The target is the DUF3558 domain-containing protein of Umezawaea beigongshangensis.

Target sequence: MKRRVLAVLTIGIAISSVTACSEDSTGRATPENNTPPSRSSTSTVTSSASGSPQLSFDEFLSKPCDILTTEQVASLGSFKAPKPEDDSTGPSCRLSGADTAVDPSYEVTFMTEGNTIESVRENTGSYAISEEKEIDSYPAVSFDSTDGLRNCSTAVGISDDQVFLAQTNINKSDPNYGKACVSSEKLASLVLESLNSR

Starting minibinder sequence: MISSSELSKQLKSLSTEQLEYLYEEISEEGLSYDDAMSVIAEFISEVNGGVEVEDDDDYEAVAWQFEKIMIPKGRK

Predicted complex (target, then binder):
């Protein structure tokens, strides 16, 4: 019934051996950086071992709808004019479908209330749908309080203290109906692409 | 009448206790999207003394607000 997760559990086998951390730490780390420098920052930066640089959405807090290019927006669907919103969670950009009865709608929120991806994963763990994953090598969680057929939210941690939220609402005619998290994860990937190109 | 836009705004003004009640009724019960939106609309109607909520199909803002409003507060 829920088989996808079992594959993840099996990865435990590969992990220890693959990372064979020894190889990394012994051969490479020694000469350079991972020598016990002054500490915490280096250990925090084990995220660089995941190959992903820390990003920032600071420049979009006053212009949240600049996060996506015209081409990226067009790849998501047909929309009314993008609408910046300012809610208690943080600045957001709403992309309402041109015809909300058939066209998908999206929202990106830059969370400014002190969330980390760990706190979001923890606080959404009891949602009816809650799936921890990585999006383009950034830690993430996709979640929904309902059935995930037409609505899903994907939170992505881009640094130690910045998380953005990609939310979607789709209609029965959408090819992703029944798996709405695929749509929110696509939006999240586009946001990451934009943040990486800045 | 309460519009869907106003519904989303009022959701933000609910107490932590009221929001936790809604999360238990919706997420722990595994309600469908439509049933969940009905639960939220009915709850807010009651908070406003029985004022009816507009019947329109523009509930995505309500759904999105509901999903994120408790995250900053630590919904444990």
């Amino acid at each position: 019934m829920k088989r996808r997760v079992l594959a993840v559990l099996t990865i435990g086998i590969a992990i220890s051996s693959v990372t064979a951390c020894s190889e990394d730490s012994t051969g490479r780390a020694t000469p350079e950086n991972n020598t016990p420098p002054s500490r915490s920052s280096t250990s925090t930066v084990t995220s660089s071992a995941s190959g992903s640089p820390q990003l920032s959405f600071d420049e979009f807090l006053s212009k949240p709808c600049d996060i996506l290019t015209t081409e990226q927006v067009a790849s998501l669907g047909s929309f009314k004019a993008p609408k910046p919103e300012d809610d208690s969670t943080g600045p957001s950009c709403r992309l309402s479908g041109a015809d909300t009865a058939v066209d998908p709608s999206y929202e990106v929120t830059f969370m400014t209330e002190g969330n980390t991806i760990e706190s979001v994963r923890e606080n959404t763990g009891s949602y009816a749908i809650s799936e921890e994953k990585e999006i383009d090598s950034y830690p993430a969680v996709s979640f929904d309080s309902t059935d995930g057929l037409r609505n899903c939210s994907t939170a992505v941690g881009i640094s130690d203290d910045q998380v953005f939220l990609a939310q979607t609402n789709i209609n029965k005619s959408d090819p992703n109906y029944g798996k709405a998290c695929v749509s929110s994860e696509k939006l999240a990937s586009l946001v990451l692409e934009s943040l990486n190109s800045r | 009448m309460i519009s869907s836009s106003e519904l989303s705004k009022q959701l933000k003004s609910l107490s932590t206790e009221q929001l936790e009640y809604l999360y238990e009724e919706i997420s722990e019960e595994g309600l469908s999207y439509d049933d969940a939106m009905s639960v939220i609309a009915e709850f807010i109607s009651e908070v406003n003394g029985g004022v009816e909520v507009e019947d329109d199909d523009d509930y995505e803002a309500v759904a999105w607000q509901f999903e994120k409003i408790m995250i900053p507060k630590g919904r444990k």

All structures and changes in binding described here are computed, and none has been checked by experiment.

## Variant 1

The binder mutations W64F and I71L together are predicted to tighten binding. In helix 4, F64 gives up tryptophan's hydrogen bonds to target N151 and T168 but still lies against strand residues S105, Y106, E107 and Q167 to N169, suggesting that ring packing matters more than those bonds. In the following loop, L71 keeps target M111, leaves V120, T124 and F143, and shifts its backbone hydrogen bond from N123 to N115. Neither mutation can be credited alone, and the pair becomes the reference.

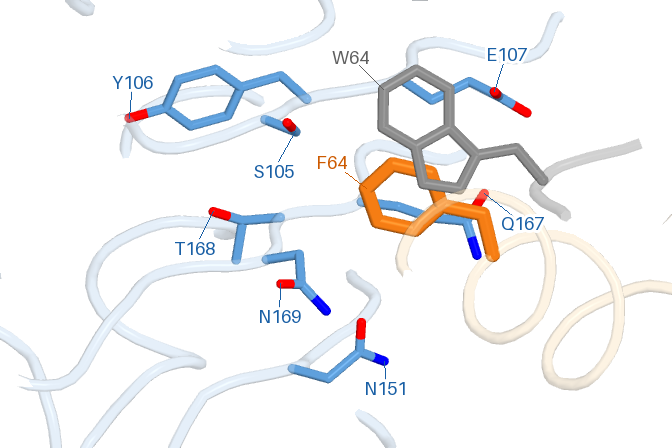
W64F beside target S105 to E107, N151 and Q167 to N169, with the old side chain gray, the new one orange and target residues blue. Only one of the repeated predictions is pictured each time, with dashes for its possible hydrogen bonds; the text goes by what most predictions agree on, which may be fewer bonds.

## Variant 2

With I26L, F64L and Q65E, the design falls far behind in the prediction. It cannot be placed reliably on the target, so any explanation rests on the old contacts. I26 rested on target S145, and Q65 grazed D87, which could repel a glutamate. F64 had much the broadest contact, making the loss of its ring a plausible cause.

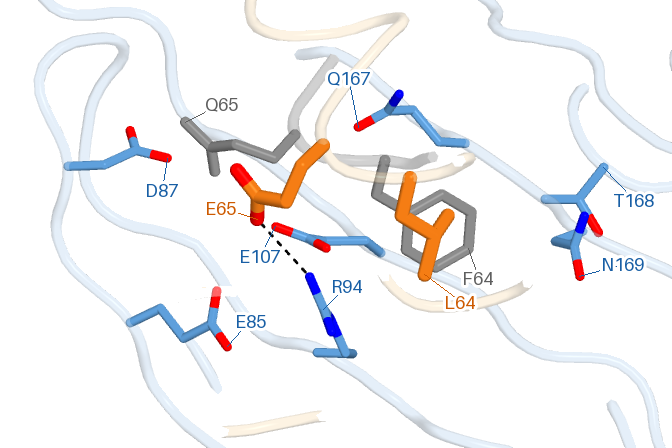
F64L and Q65E near target D87, R94, E107 and Q167 to N169.

## Variant 3

K12E, P72S and K73R leave predicted affinity about the same. E12, in helix 1, brings a like charge near target D87 but hydrogen bonds to the S88 backbone, which may compensate. In the binder's loop, S72 keeps target T89 and loses E113, while R73 lacks lysine's backbone bond to E113. These contacts appear dispensable, and the reference stands.

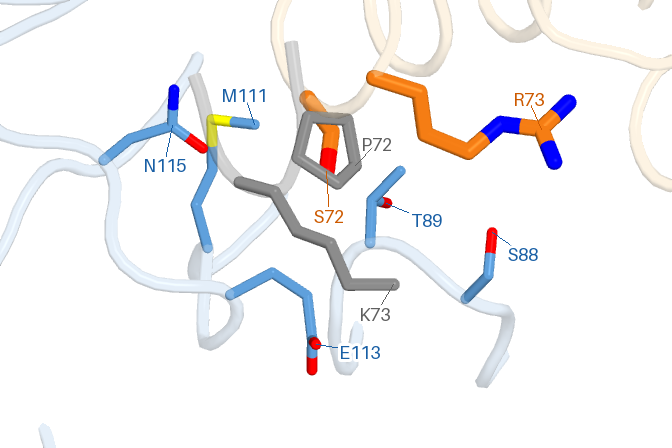
P72S and K73R near target T89, M111, E113 and N115.

## Variant 4

S27I alone is expected to enhance affinity. The serine in helix 2 hydrogen bonded to the backbone of target A128 and touched S145. Isoleucine loses the bond but packs against both S145 and Y127. Covering the tyrosine ring with a nonpolar side chain seems worth more than a small polar contact, and I27 joins the reference.

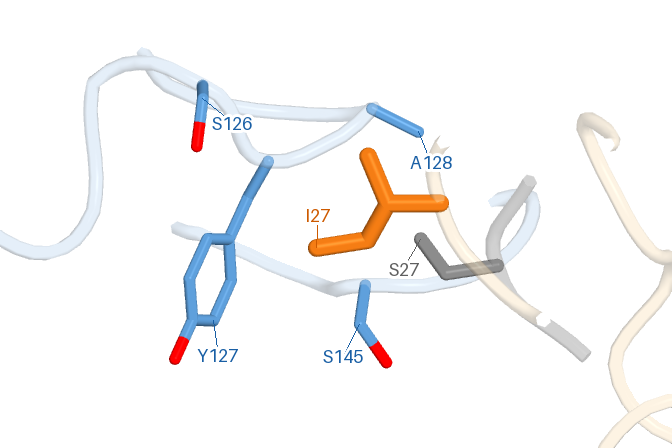
S27I beside target S126, Y127, A128 and S145.

## Variant 5

E60Q makes no appreciable difference in the prediction. Both side chains reach from helix 4 to target T100, S105 and N169, and glutamine adds a hydrogen bond to the T100 backbone. The negative charge therefore appears unnecessary, but the reference keeps E60.

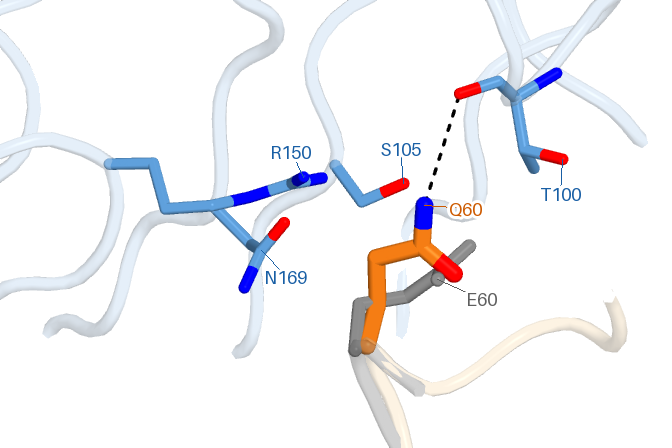
E60Q beside target T100, S105, R150 and N169.

## Variant 6

The combination of I27S, L71I and K73L is predicted to bind more weakly. S27 regains its bond to target A128 but loses Y127, undoing the previous gain, which could account for the decline. I71 again reaches target V120, F143 and N123, evidently without making up for it. L73 loses touch with target E113 and G114, although losing the E113 bond was tolerated in variant 3.

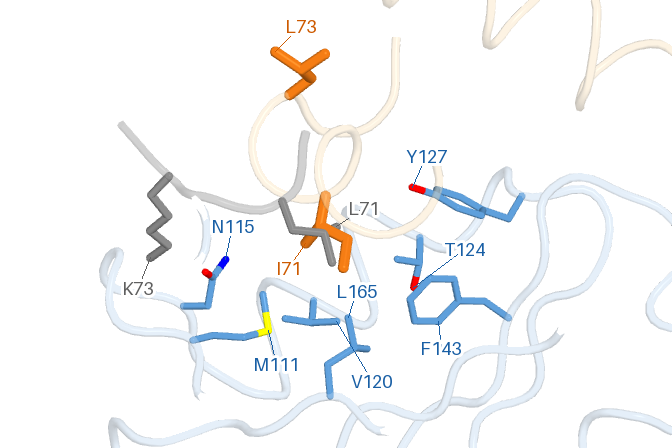
L71I and K73L with target M111, N115, V120, T124 and F143.

## Variant 7

A design carrying Y33Q, A63S and K73H is less likely to bind, by the model. Y33, in helix 3, lay against target R150 and N151, bonded to N169 and made a backbone hydrogen bond to D147. Glutamine retains only the N151 contact. S63 adds a hydrogen bond to target N151, and H73 makes no lasting contact. Losing the tyrosine's broad reach is the likeliest cost.

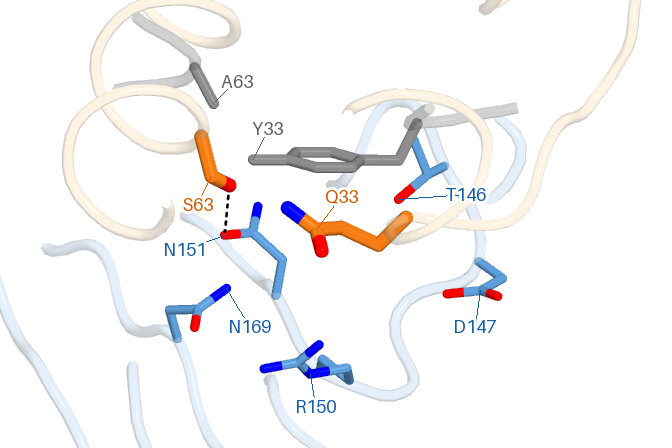
Y33Q and A63S near target D147, R150, N151 and N169.

## Variant 8

K12R, F43Y and K68M together are expected to reduce affinity. R12 touches target D87 as lysine did, and position 43 stays clear of the target, so suspicion falls on position 68 in helix 4. Its lysine formed salt bridges with target D87 and E107 and a hydrogen bond with T109. Methionine packs against T89 and T109 but offers the two acids no countercharge.

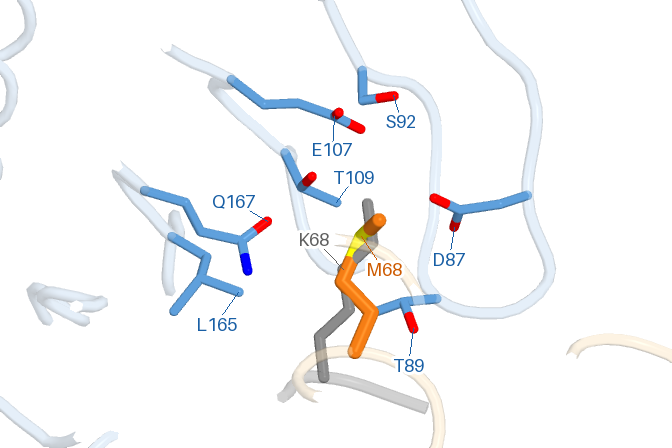
K68M among target D87, T89, E107, T109 and L165.

## Variant 9

With E42D, E60Q and P72Q, the prediction is roughly level with the reference. D42 loses a marginal contact with target R4, and Q60 keeps glutamate's packing partners. Q72 hydrogen bonds to target N115 and the E113 backbone, while binder Y23 and I26 lose packing against target Y127 and S145. Gains and losses may cancel, and nothing is carried forward.

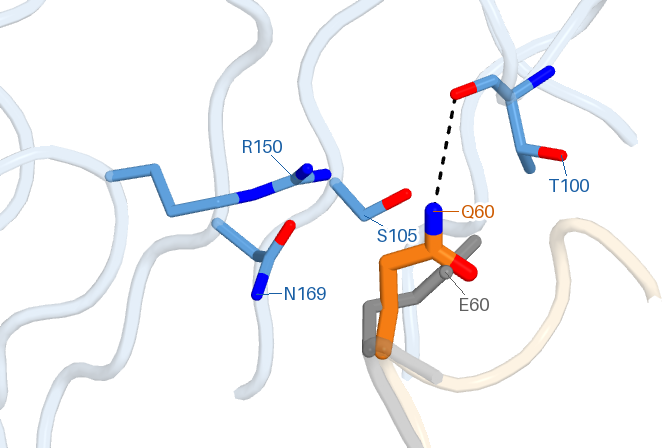
E60Q with target T100, S105, R150 and N169.

## Variant 10

Predicted binding is essentially unchanged by E42Q. The glutamate in helix 3 only brushed target R4, and glutamine has no consistent partner. As in variant 9, that fleeting contact seems to contribute little, and E42 stays.

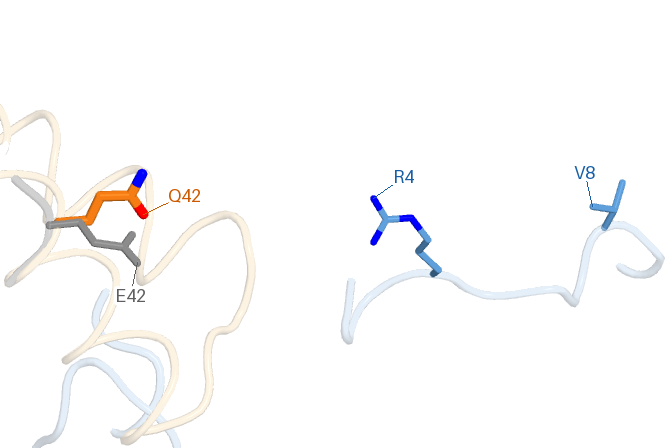
E42Q with target R4 and V8.

## Variant 11

The set K12Q, A36M and A61Q comes out ahead in the prediction. Q12 moves from target D87 to S88, hydrogen bonding to both its side chain and its backbone. Both alanines give way to longer residues that reach targets they had only skimmed: M36 packs against target T146, and Q61 packs against and hydrogen bonds to R94. The binder also repositions, letting its D57 form a salt bridge with target K80 and bond to T100. The credit cannot be divided, and all three mutations enter the reference.

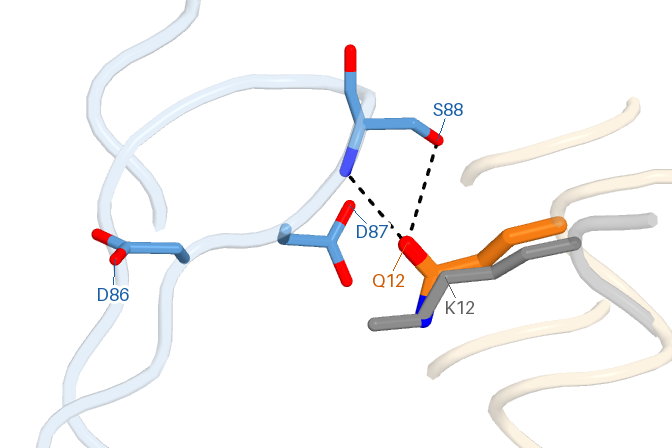
K12Q beside target D86, D87 and S88, with the old binder superimposed on the new position.

## Variant 12

Y33E, F64L and K68I are expected to reduce affinity sharply. No dependable arrangement of the complex emerges. The mutations remove the binder's tyrosine from target R150 and N151, its phenylalanine from the strands, and its lysine from D87 and E107. Each position has figured in an earlier decline, so the losses may compound.

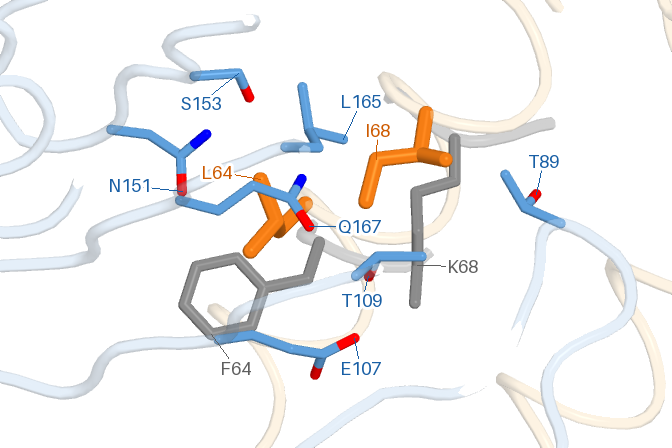
F64L and K68I, superimposed on the reference's position, near target E107, T109, L165 and Q167.

## Variant 13

The pair K68E and R75D is predicted to bind much more weakly. E68 hydrogen bonds to target T89 but puts a negative charge beside D87 and E107, turning attraction into repulsion. The binder shifts, and its D57 comes away from target T100. Since R75 only grazed target G114, the reversal at 68 is the more likely cause, in keeping with variant 8.

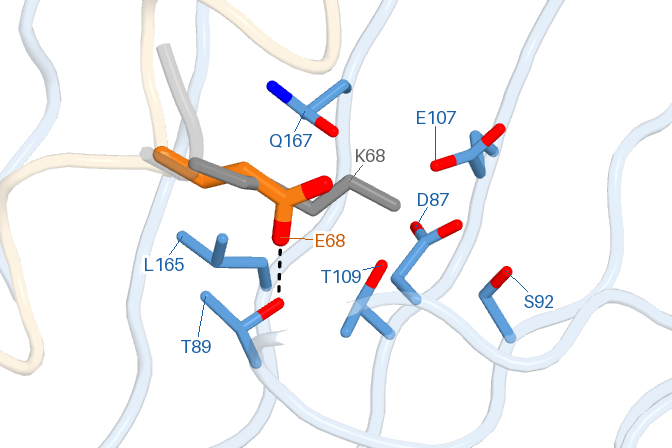
K68E among target D87, T89, E107, T109 and L165.

## Variant 14

Y33F with E67M comes out behind in the prediction. F33 still packs against target R150 and N151, but the hydrogen bonds to N169 and D147 disappear. M67, in helix 4, removes a like charge near target D144 yet gives up glutamate's bonds to the side chain and backbone of S145. The binder moves as well. Both mutations sacrifice polar contacts, and either could be responsible.

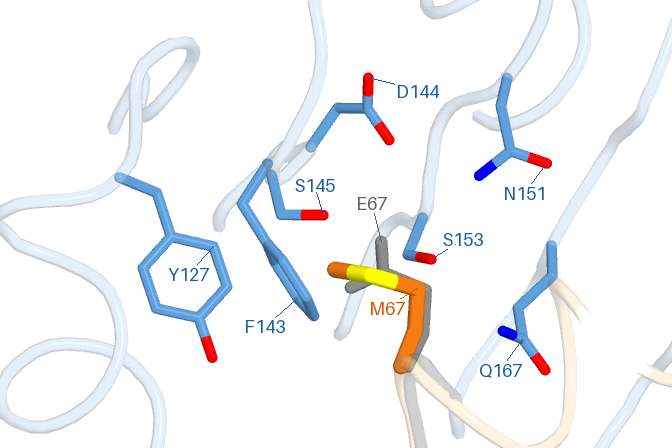
E67M near target Y127, D144 and S145, with the old binder superimposed on the new position.

## Variant 15

By the model, a design with D58W, E60W and R75G is far less likely to bind. W58 loses aspartate's salt bridge to target K80 and finds no replacement. W60 packs against target R94 and S96 but lacks glutamate's hydrogen bonds to S96 and S105. G75, like arginine, scarcely meets the target. The binder shifts and its D57 loses bonds to target T100. Because glutamine was tolerated at 60, bulk is a likelier problem there than lost charge.

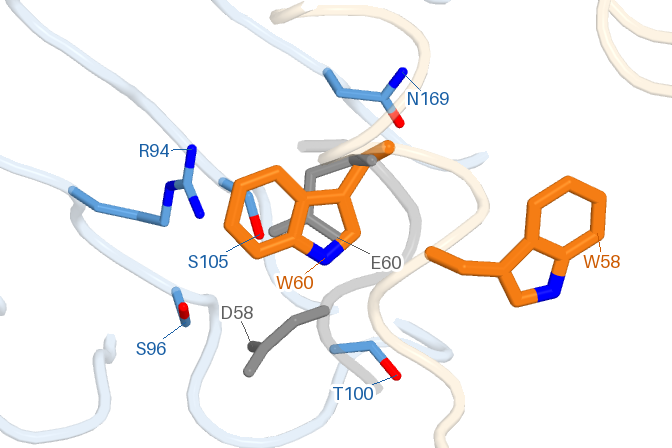
E60W and D58W near target R94, S96, T100 and S105, with the old binder superimposed on the new position.

## Variant 16

Q61P, F64L and E67Q bring a large drop in predicted affinity. P61 loses the hydrogen bond to target R94, and proline may distort helix 4. L64 keeps target Q167 to N169 but no longer covers R94 or S105 to E107. Q67 bonds to target D144 and the S145 backbone, yet the binder shifts and its Y33 loses its hydrogen bonds. F64L again accompanies a steep decline, though never as the sole mutation.

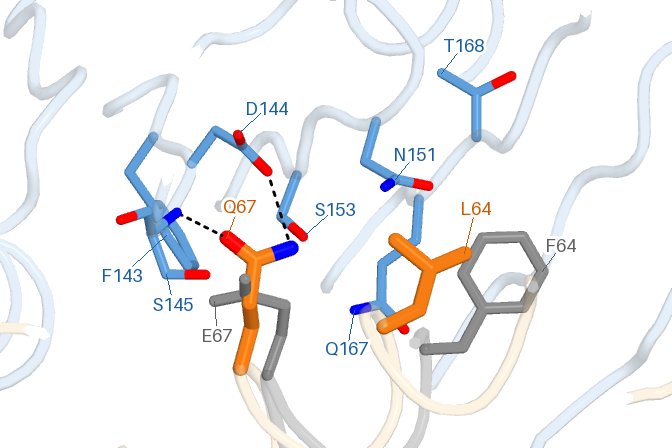
F64L and E67Q near target D144, S145, N151 and Q167.

## Variant 17

E20D and L71F are predicted to weaken binding. Position 20, in helix 2, has no regular target contact with either residue. F71 adds target V120, T124 and L165 to leucine's M111 and F143, but the binder moves, its D57 leaving target T100 and its Q65 losing a bond to D87. The larger ring may fill this nonpolar patch at the expense of fit elsewhere.

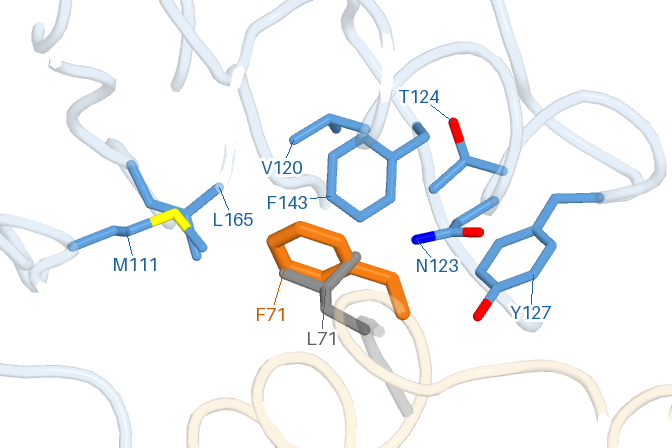
L71F among target M111, V120, T124, F143 and L165, with the old binder superimposed on the new position.

## Variant 18

E20D with I69M neither enhances nor reduces predicted affinity to any clear degree. D20 again stays off the target, and M69, in helix 4, just reaches target S88, where isoleucine made no contact. The reference is retained. Since E20D is tolerated here, L71F probably caused the decline in variant 17.

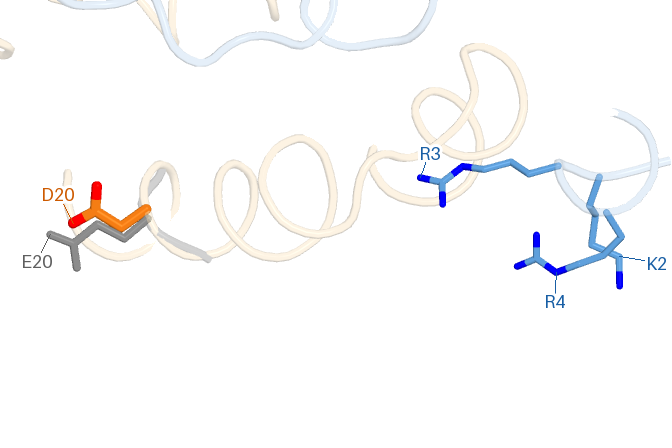
E20D with target K2, R3 and R4.

## The resulting design

The best design is variant 11, carrying K12Q, S27I, A36M, A61Q, W64F and I71L. It is predicted to bind far more tightly than the starting design, and its interface is modelled with confidence.

Final sequence: MISSSELSKQLQSLSTEQLEYLYEEIIEEGLSYDDMMSVIAEFISEVNGGVEVEDDDDYEQVAFQFEKIMLPKGRK

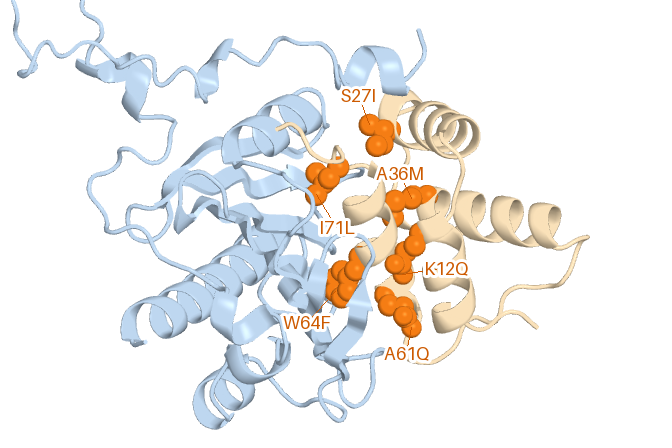
The final complex, with the target pale blue, the binder pale orange and side chains that differ from the start as orange spheres.

The predictions favor an interface built around binder helix 4, with an aromatic ring at 64 lying across the target's strands and a lysine at 68 pairing with target D87 and E107. On the flanks, they favor isoleucine at 27 against target Y127, the one gain traced to a single mutation, and tyrosine at 33 to pack against target R150 and N151 and bond to N169. Leucine at 71 appears to suit target M111 and F143.

The remaining support, mostly inferred from grouped mutations, comes from binder Q12, Q61 and E67 bonding to target S88, R94 and S145, M36 covering target T146, and D57 and D58 pairing with target K80. Binder positions 20, 42, 60, 69 and 72 tolerate the modest changes tried. The predictions argue against leucine at 64, a neutral or acidic residue at 68, replacement of Y33, proline at 61, and bulky rings at 58, 60 or 71, where extra size can come at the cost of polar contacts.